# Side-chain swaps in a nanobody against a helix-turn-helix protein

The target is a helix-turn-helix domain-containing protein from Saccharothrix, possibly a single domain of it. The site comprises two helical stretches and their adjoining loops, where nonpolar side chains mix with charged ones.

Target sequence: MYHANDNRSPLWAYIEENLAELGLVPAQLADALGIHRSRFTDWKRGKSMSVETARAMAKFLGKPILDILVVSGVLTAEEANPSGTPRALYEYSDSALVFEVNRRLHARRQAGAGEPPSDGEPEVTR

Starting nanobody (VHH, 113 residues): DVQLQASGGGSVQAGGSLRLSCVASQNIPSDYIRGWYRQVPGSQRERVALIWGGNTRYAGSVEGRFTISRDNAKNSIYLQMNNLKPEDSAVYYCRALWGGSYWGQGTQVTVSS

Here is the predicted structure of the unmutated complex.
Amino acid sequence: MYHANDNRSPLWAYIEENLAELGLVPAQLADALGIHRSRFTDWKRGKSMSVETARAMAKFLGKPILDILVVSGVLTAEEANPSGTPRALYEYSDSALVFEVNRRLHARRQAGAGEPPSDGEPEVTR
Amino acid sequence: DVQLQASGGGSVQAGGSLRLSCVASQNIPSDYIRGWYRQVPGSQRERVALIWGGNTRYAGSVEGRFTISRDNAKNSIYLQMNNLKPEDSAVYYCRALWGGSYWGQGTQVTVSS
């Protein structure tokens, strides 16, 4: 969650934070996705992306596709949250539920094997 | 989930060479990012080299001296380190992205002047 003085769209903030963690720059993402940099302007404004683009981005950033679909606005957080409103999950199939559960389990193991995915103990986040 | 095992660290004199290996417990498709990082005590972990698909990226301080490579049949990546300098001394970690971020245990590299 950003504070009020973060002017970036949620999508663009997510992208920048993940690239910074990897030590990569947006140009490398554009190259990996096979897209023109003008698409970043759309994402900075919070426009969504195709599922195909979300899949490629998830692959490149090493993130579950559901995270990308939520932050890009293709899905709501409730639709992607297996512990949340069942109505959203019923719309996306049992396969989507299994996918999200696996994403969460991997995130827990990653927090134990590397840096935590969010409010981990490291206070320094600059 | 995937487990990574790094090996190949050791002590060498400046100008020498070492080859690091990192084996994964599962096949990781080649288009997922894998790489090497290093850390000196008291400093942040620093990116050394990344590989994904046909692409590589290196930290400026190691470009031309280090080469990352991949052998998919052995579920492994490697870091060939040539012309080592004392400033390359660090604990080296491998990393793989696979629906999350996975790290190997470190392997110590010590370069004597």
């Amino acid at each position: 969650m950003y504070h009020a003085n973060d002017n970036r769209s949620p999508l663009w903030a997510y992208i920048e934070e993940n690239l910074a963690e990897l030590g990569l720059v947006p140009a490398q993402l554009a190259d990996a996705l096979g897209i023109h940099r003008s698409r970043f302007t759309d994402w900075k404004r919070g426009k969504s992306m195709s599922v195909e683009t979300a899949r490629a981005m998830a692959k490149f950033l090493g993130k579950p596709i559901l995270d990308i679909l939520v932050v890009s606005g293709v899905l709501t957080a409730e639709e992607a949250n297996p512990s949340g409103t069942p109505r959203a999950l019923y719309e996306y199939s049992d396969s989507a539920l299994v996918f999200e559960v696996n994403r969460r389990l991997h995130a827990r193991r990653q927090a134990g094997a590397g840096e935590p995915p969010s409010d981990g103990e490291p206070e320094v986040t600059r | 989930d995937v487990q990574l095992q790094a090996s190949g660290g050791g002590s060498v004199q400046a100008g020498g060479s070492l080859r690091l290996s990192c084996v994964a417990s599962q096949n990781i498709p080649s288009d997922y990012i894998r790489g090497w990082y290093r850390q000196v005590p008291g400093s942040q972990r620093e990116r050394v080299a990344l590989i994904w698909g046909g692409n590589t990226r290196y930290a400026g301080s190691v470009e031309g001296r280090f080469t990352i490579s991949r052998d998919n049949a052995k579920n492994s990546i490697y870091l060939q380190m040539n012309n080592l300098k004392p400033e390359d001394s660090a604990v080296y970690y491998c990393r793989a992205l696979w629906g999350g971020s996975y790290w190997g245990q470190g392997t110590q590299v010590t370069v004597s002047s």

Every structure and binding effect described here is a computed prediction, not a measurement. Numbering is sequential along each chain and follows no antibody scheme.

Initially, the binder's Tyr32 rests on target Lys59, its Ile33 and Trp52 on target Phe60, and its Leu97 on target Leu22 and Gly62. Binder Arg95 forms a salt bridge with target Glu21. Each variant is made from, and compared with, the working design, meaning the best so far. Swaps always refer to binder residues.

## R57K+G99Y

Arg57 in CDR2 grazes target Gln28, and Gly99 in CDR3 grazes target Gly62. With lysine and tyrosine in their places, the variant ranks better and becomes the working design. Lys57 lies against target Gly23 and hydrogen-bonds to its backbone, while Tyr99 covers target Arg55, Ala58 and Lys59. Binder framework residue Arg47 gains a hydrogen bond to the target's Leu22 backbone. An aromatic ring plausibly suits the aliphatic stems of arginine and lysine, but this variant cannot apportion the credit.

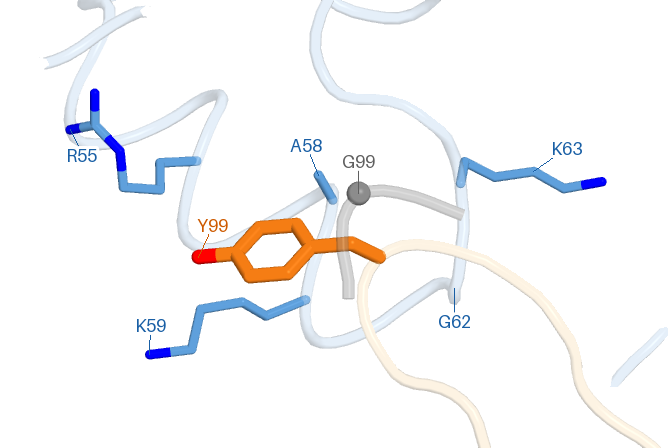
G99Y near target Arg55, Ala58, Lys59, Gly62 and Lys63, with the old side chain gray, the new one orange and target residues blue. Each close-up shows one of several predicted models, with close polar atoms joined by dashes; some don't hold up in repeat predictions, and the text doesn't count them.

## Y32S

Serine replaces CDR1's Tyr32, which leans on target Lys59. The swap is predicted to be strongly beneficial and is carried forward. Ser32 hardly reaches that lysine, but binder Asp31 now forms a salt bridge with it and binder Trp98 packs against it. The smaller residue may make room for these neighbours, though that need not explain the gain.

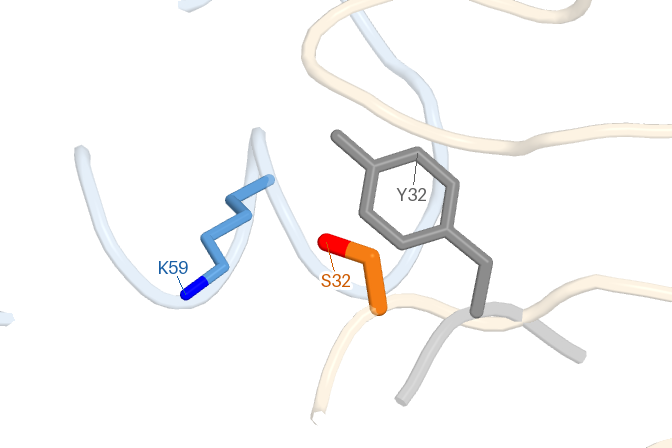
Y32S beside target Lys59.

## G100N

Gly100 in CDR3, which skims target Gly62 and Lys63, becomes asparagine. This ranks higher, so Asn100 joins the working design. Its own contacts remain marginal, but binder Ser101 gains a backbone-to-backbone hydrogen bond with target Gly62. Replacing a flexible glycine may steady the loop.

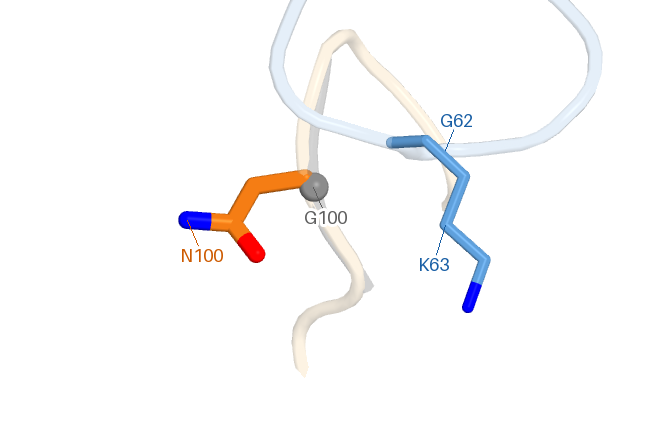
G100N beside target Gly62 and Lys63.

## K57N

Asparagine replaces Lys57, which packs against target Gly23 and bonds to its backbone. The predicted effect is neutral, and lysine stays. Asn57 keeps the hydrogen bond without the packing, while binder Arg47 loses a bond to the target's Glu21 backbone. Positive charge seems unnecessary at position 57.

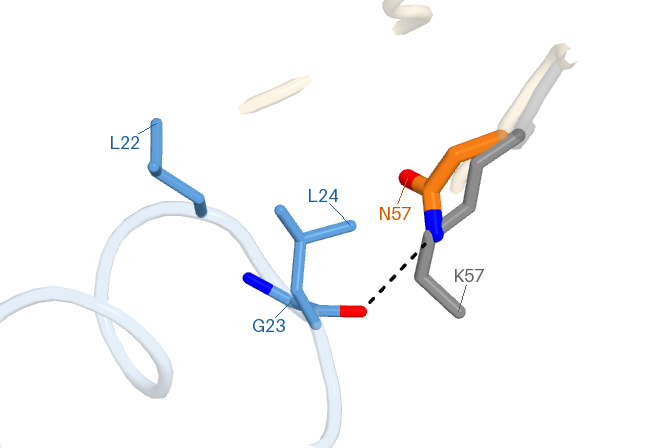
K57N near target Leu22, Gly23 and Leu24.

## Y99V

Tyr99, spread across target Arg55, Ala58 and Lys59, is changed to valine. The variant ranks far lower and is discarded. No reliable pose emerges. Valine probably cannot span this surface, and its branching near the backbone may also disturb the loop.

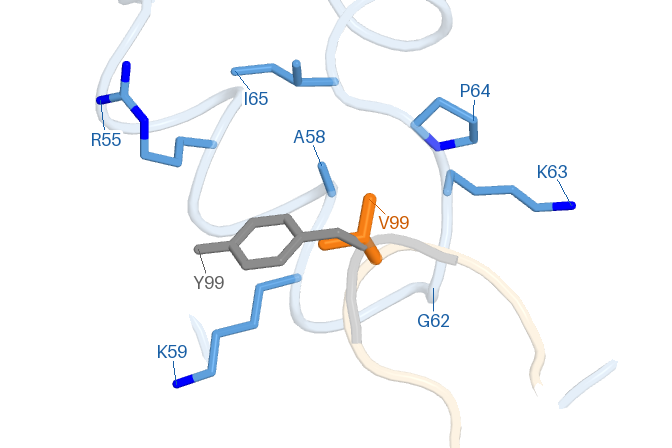
Y99V, overlaid on the earlier pose, near target Arg55, Ala58, Lys59 and Gly62 to Ile65.

## I33F

Ile33 in CDR1 sits against target Phe60. Enlarging it to phenylalanine is predicted to be deleterious, so isoleucine remains. Phe33 meets target Leu22 and Leu24 instead, and binder Arg47, Trp52 and Tyr99 find new contacts. However, binder Pro29 and Asp31 lose their hold on target Lys59, and Arg47 loses its bond to target Leu22. The extra bulk appears to shift the whole interface.

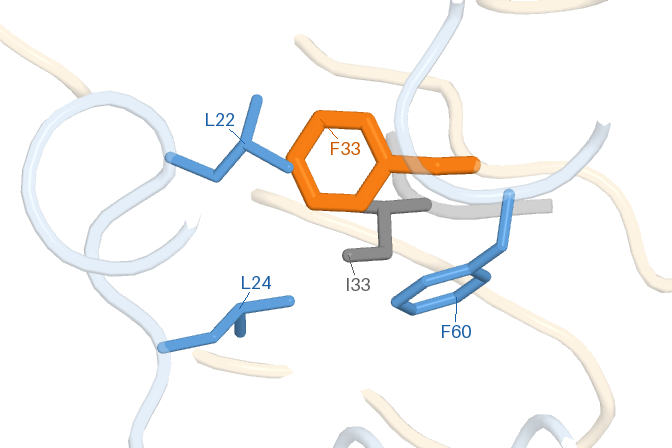
I33F among target Leu22, Leu24 and Phe60.

## K57T

Lys57, the partner of target Gly23, is shortened to threonine. The ranking is essentially unchanged, and the swap is not adopted. Thr57 only brushes target Leu24, suggesting that even the hydrogen bond to Gly23 is dispensable.

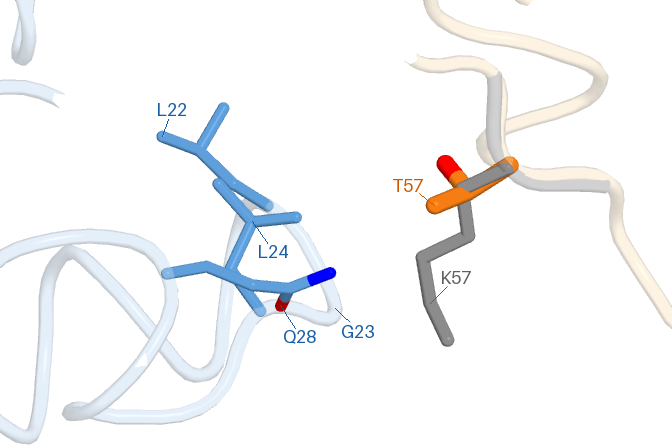
K57T near target Leu22, Gly23, Leu24 and Gln28.

## I33V+W52R

Ile33 and CDR2's Trp52 both contact target Phe60, and Trp52 also meets target Leu24. Swapping them for valine and arginine ranks much worse, and the pair is dropped. The binder cannot be placed with confidence. Trimming one nonpolar side chain and charging the other probably leaves this hydrophobic patch poorly covered, though either swap could dominate.

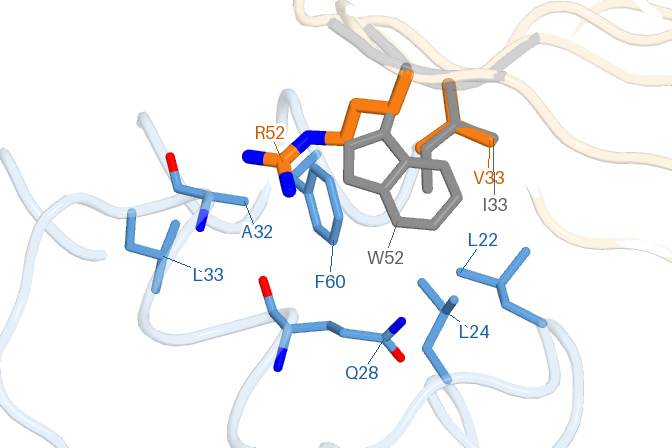
I33V+W52R, overlaid on the earlier pose, near target Leu22, Leu24, Gln28, Ala32, Leu33 and Phe60.

## L97K+W98E

In CDR3, Leu97 nestles against target Leu22, Leu61 and Gly62, and Trp98 against target Lys59. Lysine and glutamate in their places are predicted to be strongly deleterious and are rejected. The pose becomes uncertain. Glutamate could in principle pair with the target's lysine, but burying charge and losing nonpolar contact likely cost more. The two effects cannot be separated.

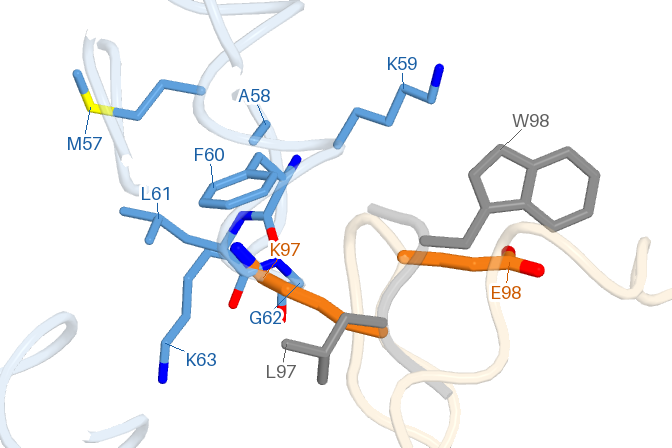
L97K+W98E, overlaid on the earlier pose, beside target Met57 to Lys63.

## Y99G+N100G

Both positions revert to glycine, removing Tyr99 from target Arg55, Ala58 and Lys59, and Asn100 from the fringe of target Gly62 and Lys63. The variant ranks far lower, so both residues stay. The glycines make only glancing contacts, binder Pro29 and Asp31 release target Lys59, and binder Ser101 loses its backbone bond. Lost packing and a looser loop may both contribute.

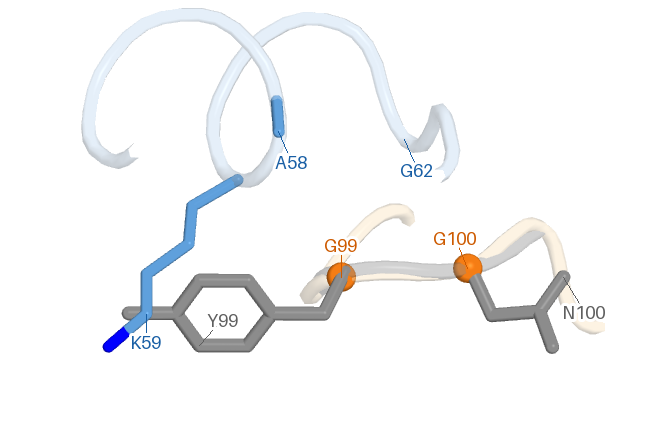
Y99G+N100G, with the old binder overlaid on the new pose, near target Ala58, Lys59 and Gly62.

## K57Q

Glutamine takes over from Lys57 beside target Gly23. The variant ranks about level with the working design, which is retained. Gln57 preserves the backbone hydrogen bond but not the packing. The position evidently tolerates varied polar side chains.

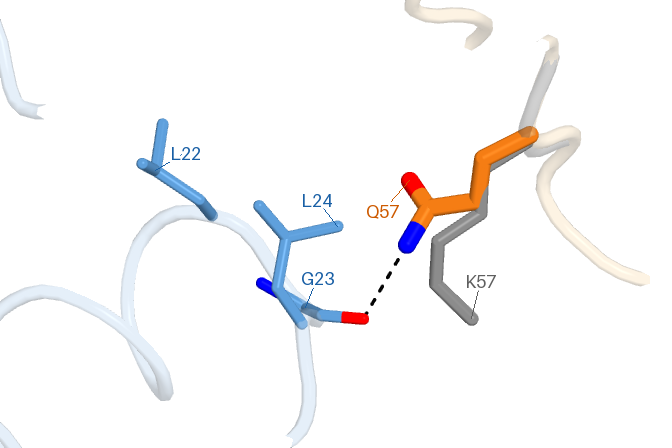
K57Q near target Leu22, Gly23 and Leu24.

## Y99G

Here only Tyr99, the cover for target Arg55, Ala58 and Lys59, becomes glycine. It ranks worse and is set aside. Gly99 merely skims the surface, and binder Pro29 and Asp31 again lose target Lys59. This isolates a contribution from the tyrosine. The drop is smaller than with Y99G+N100G, suggesting that Asn100 helps independently.

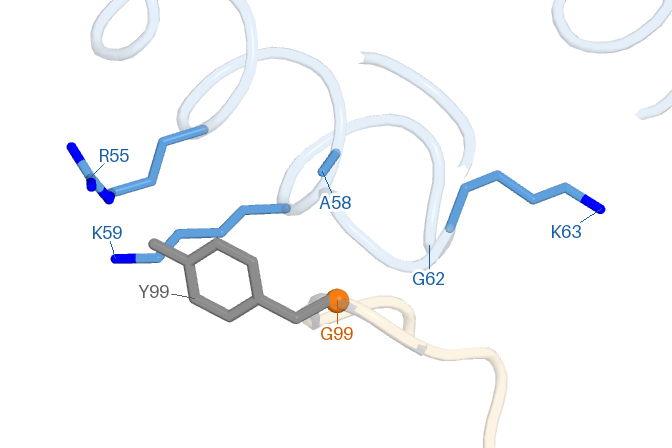
Y99G near target Arg55, Ala58, Lys59, Gly62 and Lys63.

## S101Y

Ser101 in CDR3, whose backbone bonds to that of target Gly62, becomes tyrosine. The prediction is strongly deleterious, and serine is kept. Tyr101 loses the bond and scarcely contacts the glycine. Although the bond uses no side-chain atoms, a bulky ring may prevent the close approach it requires.

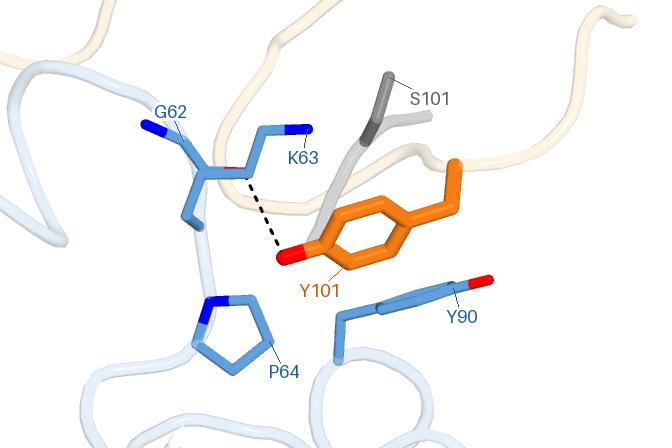
S101Y, with the old binder overlaid on the new pose, near target Gly62, Lys63, Pro64 and Tyr90.

## L97Q+Y99G

Glutamine replaces Leu97 against target Leu22, Leu61 and Gly62, while glycine replaces Tyr99 against target Arg55, Ala58 and Lys59. The pair ranks much lower and is not kept. No dependable pose is found. Since Y99G alone costs less, the polar glutamine probably adds harm by facing the target's leucines.

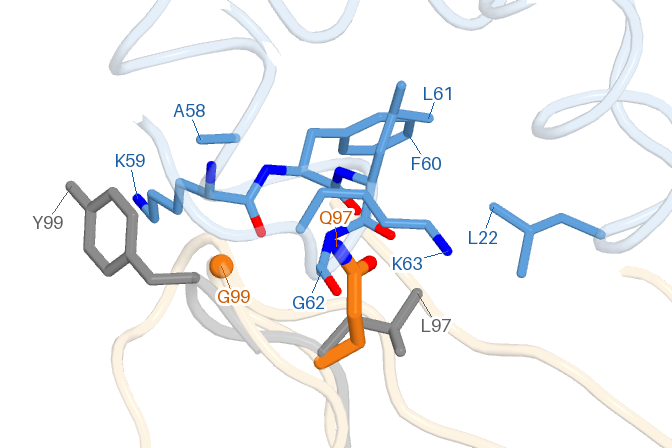
L97Q+Y99G, overlaid on the earlier pose, near target Leu22 and Ala58 to Lys63.

## D31G+S32F

In CDR1, Asp31 pairs with target Lys59, which Ser32 just grazes. Changing them to glycine and phenylalanine ranks far worse, leaving the working design in place. The modelled pose is unreliable. Lost charge, added flexibility and added bulk could all matter, and none is isolated.

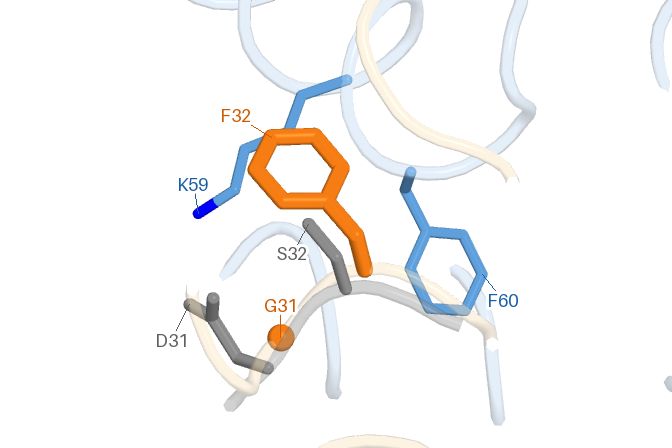
D31G+S32F, overlaid on the earlier pose, near target Lys59 and Phe60.

## S32Y

Ser32, at the edge of target Lys59, returns to tyrosine. This is predicted to be neutral, and serine stays. Tyr32 packs against target Lys59 and Phe60, and binder Tyr99 gains a backbone bond with target Ala58, while binder Pro29 and Asp31 lose Lys59. These changes may offset each other. The earlier Y32S gain came before Asn100 was present, so it may depend on context; the contacts do not explain the difference.

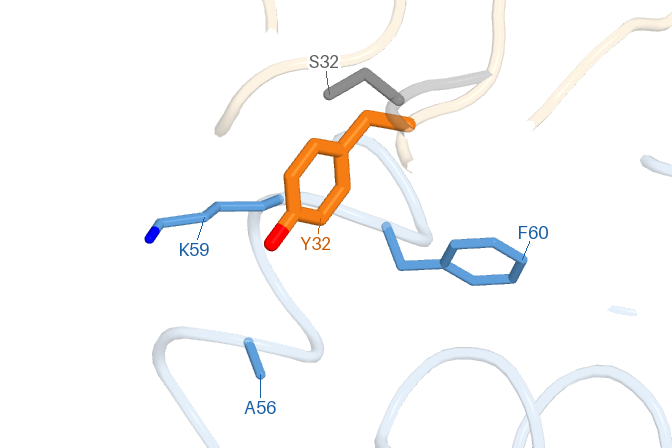
S32Y near target Ala56, Lys59 and Phe60.

## The resulting design

The best design carries Y32S+R57K+G99Y+G100N. It ranks far better than the start, and its interface is predicted with confidence.

Final sequence: DVQLQASGGGSVQAGGSLRLSCVASQNIPSDSIRGWYRQVPGSQRERVALIWGGNTKYAGSVEGRFTISRDNAKNSIYLQMNNLKPEDSAVYYCRALWYNSYWGQGTQVTVSS

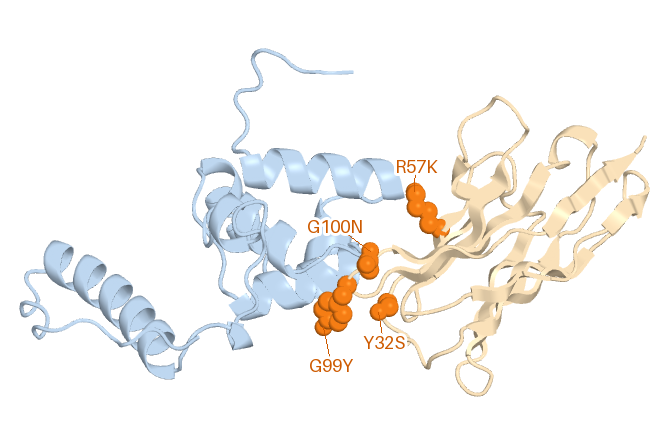
The final complex, with the target pale blue, the binder pale orange and side chains that differ from the start as orange spheres.

## What this target wants from a binder

The predictions favor nonpolar cover for target Leu22, Leu24, Phe60 and Leu61, supplied by binder Ile33, Leu50, Trp52 and Leu97. They also favor an aromatic residue at binder position 99, lying across target Arg55, Ala58 and Lys59. Binder Pro29, Asp31 and Trp98 surround that lysine, although tyrosine at binder position 32 offers a comparable arrangement.

Polar contacts complete the modelled interface. Binder Arg95 pairs with target Glu21, and binder Arg47 bonds to the backbone of target Glu21 and Leu22; neither arginine was swapped. Binder Asn100 and a small residue at 101 appear to support the backbone bond to target Gly62, while binder position 57 accepts several polar residues.

On the binder, the predictions argue against phenylalanine at 33, tyrosine at 101, valine or glycine at 99, and glycine at 100. Paired swaps further suggest avoiding charged or polar replacements for the hydrophobic residues at 52, 97 and 98.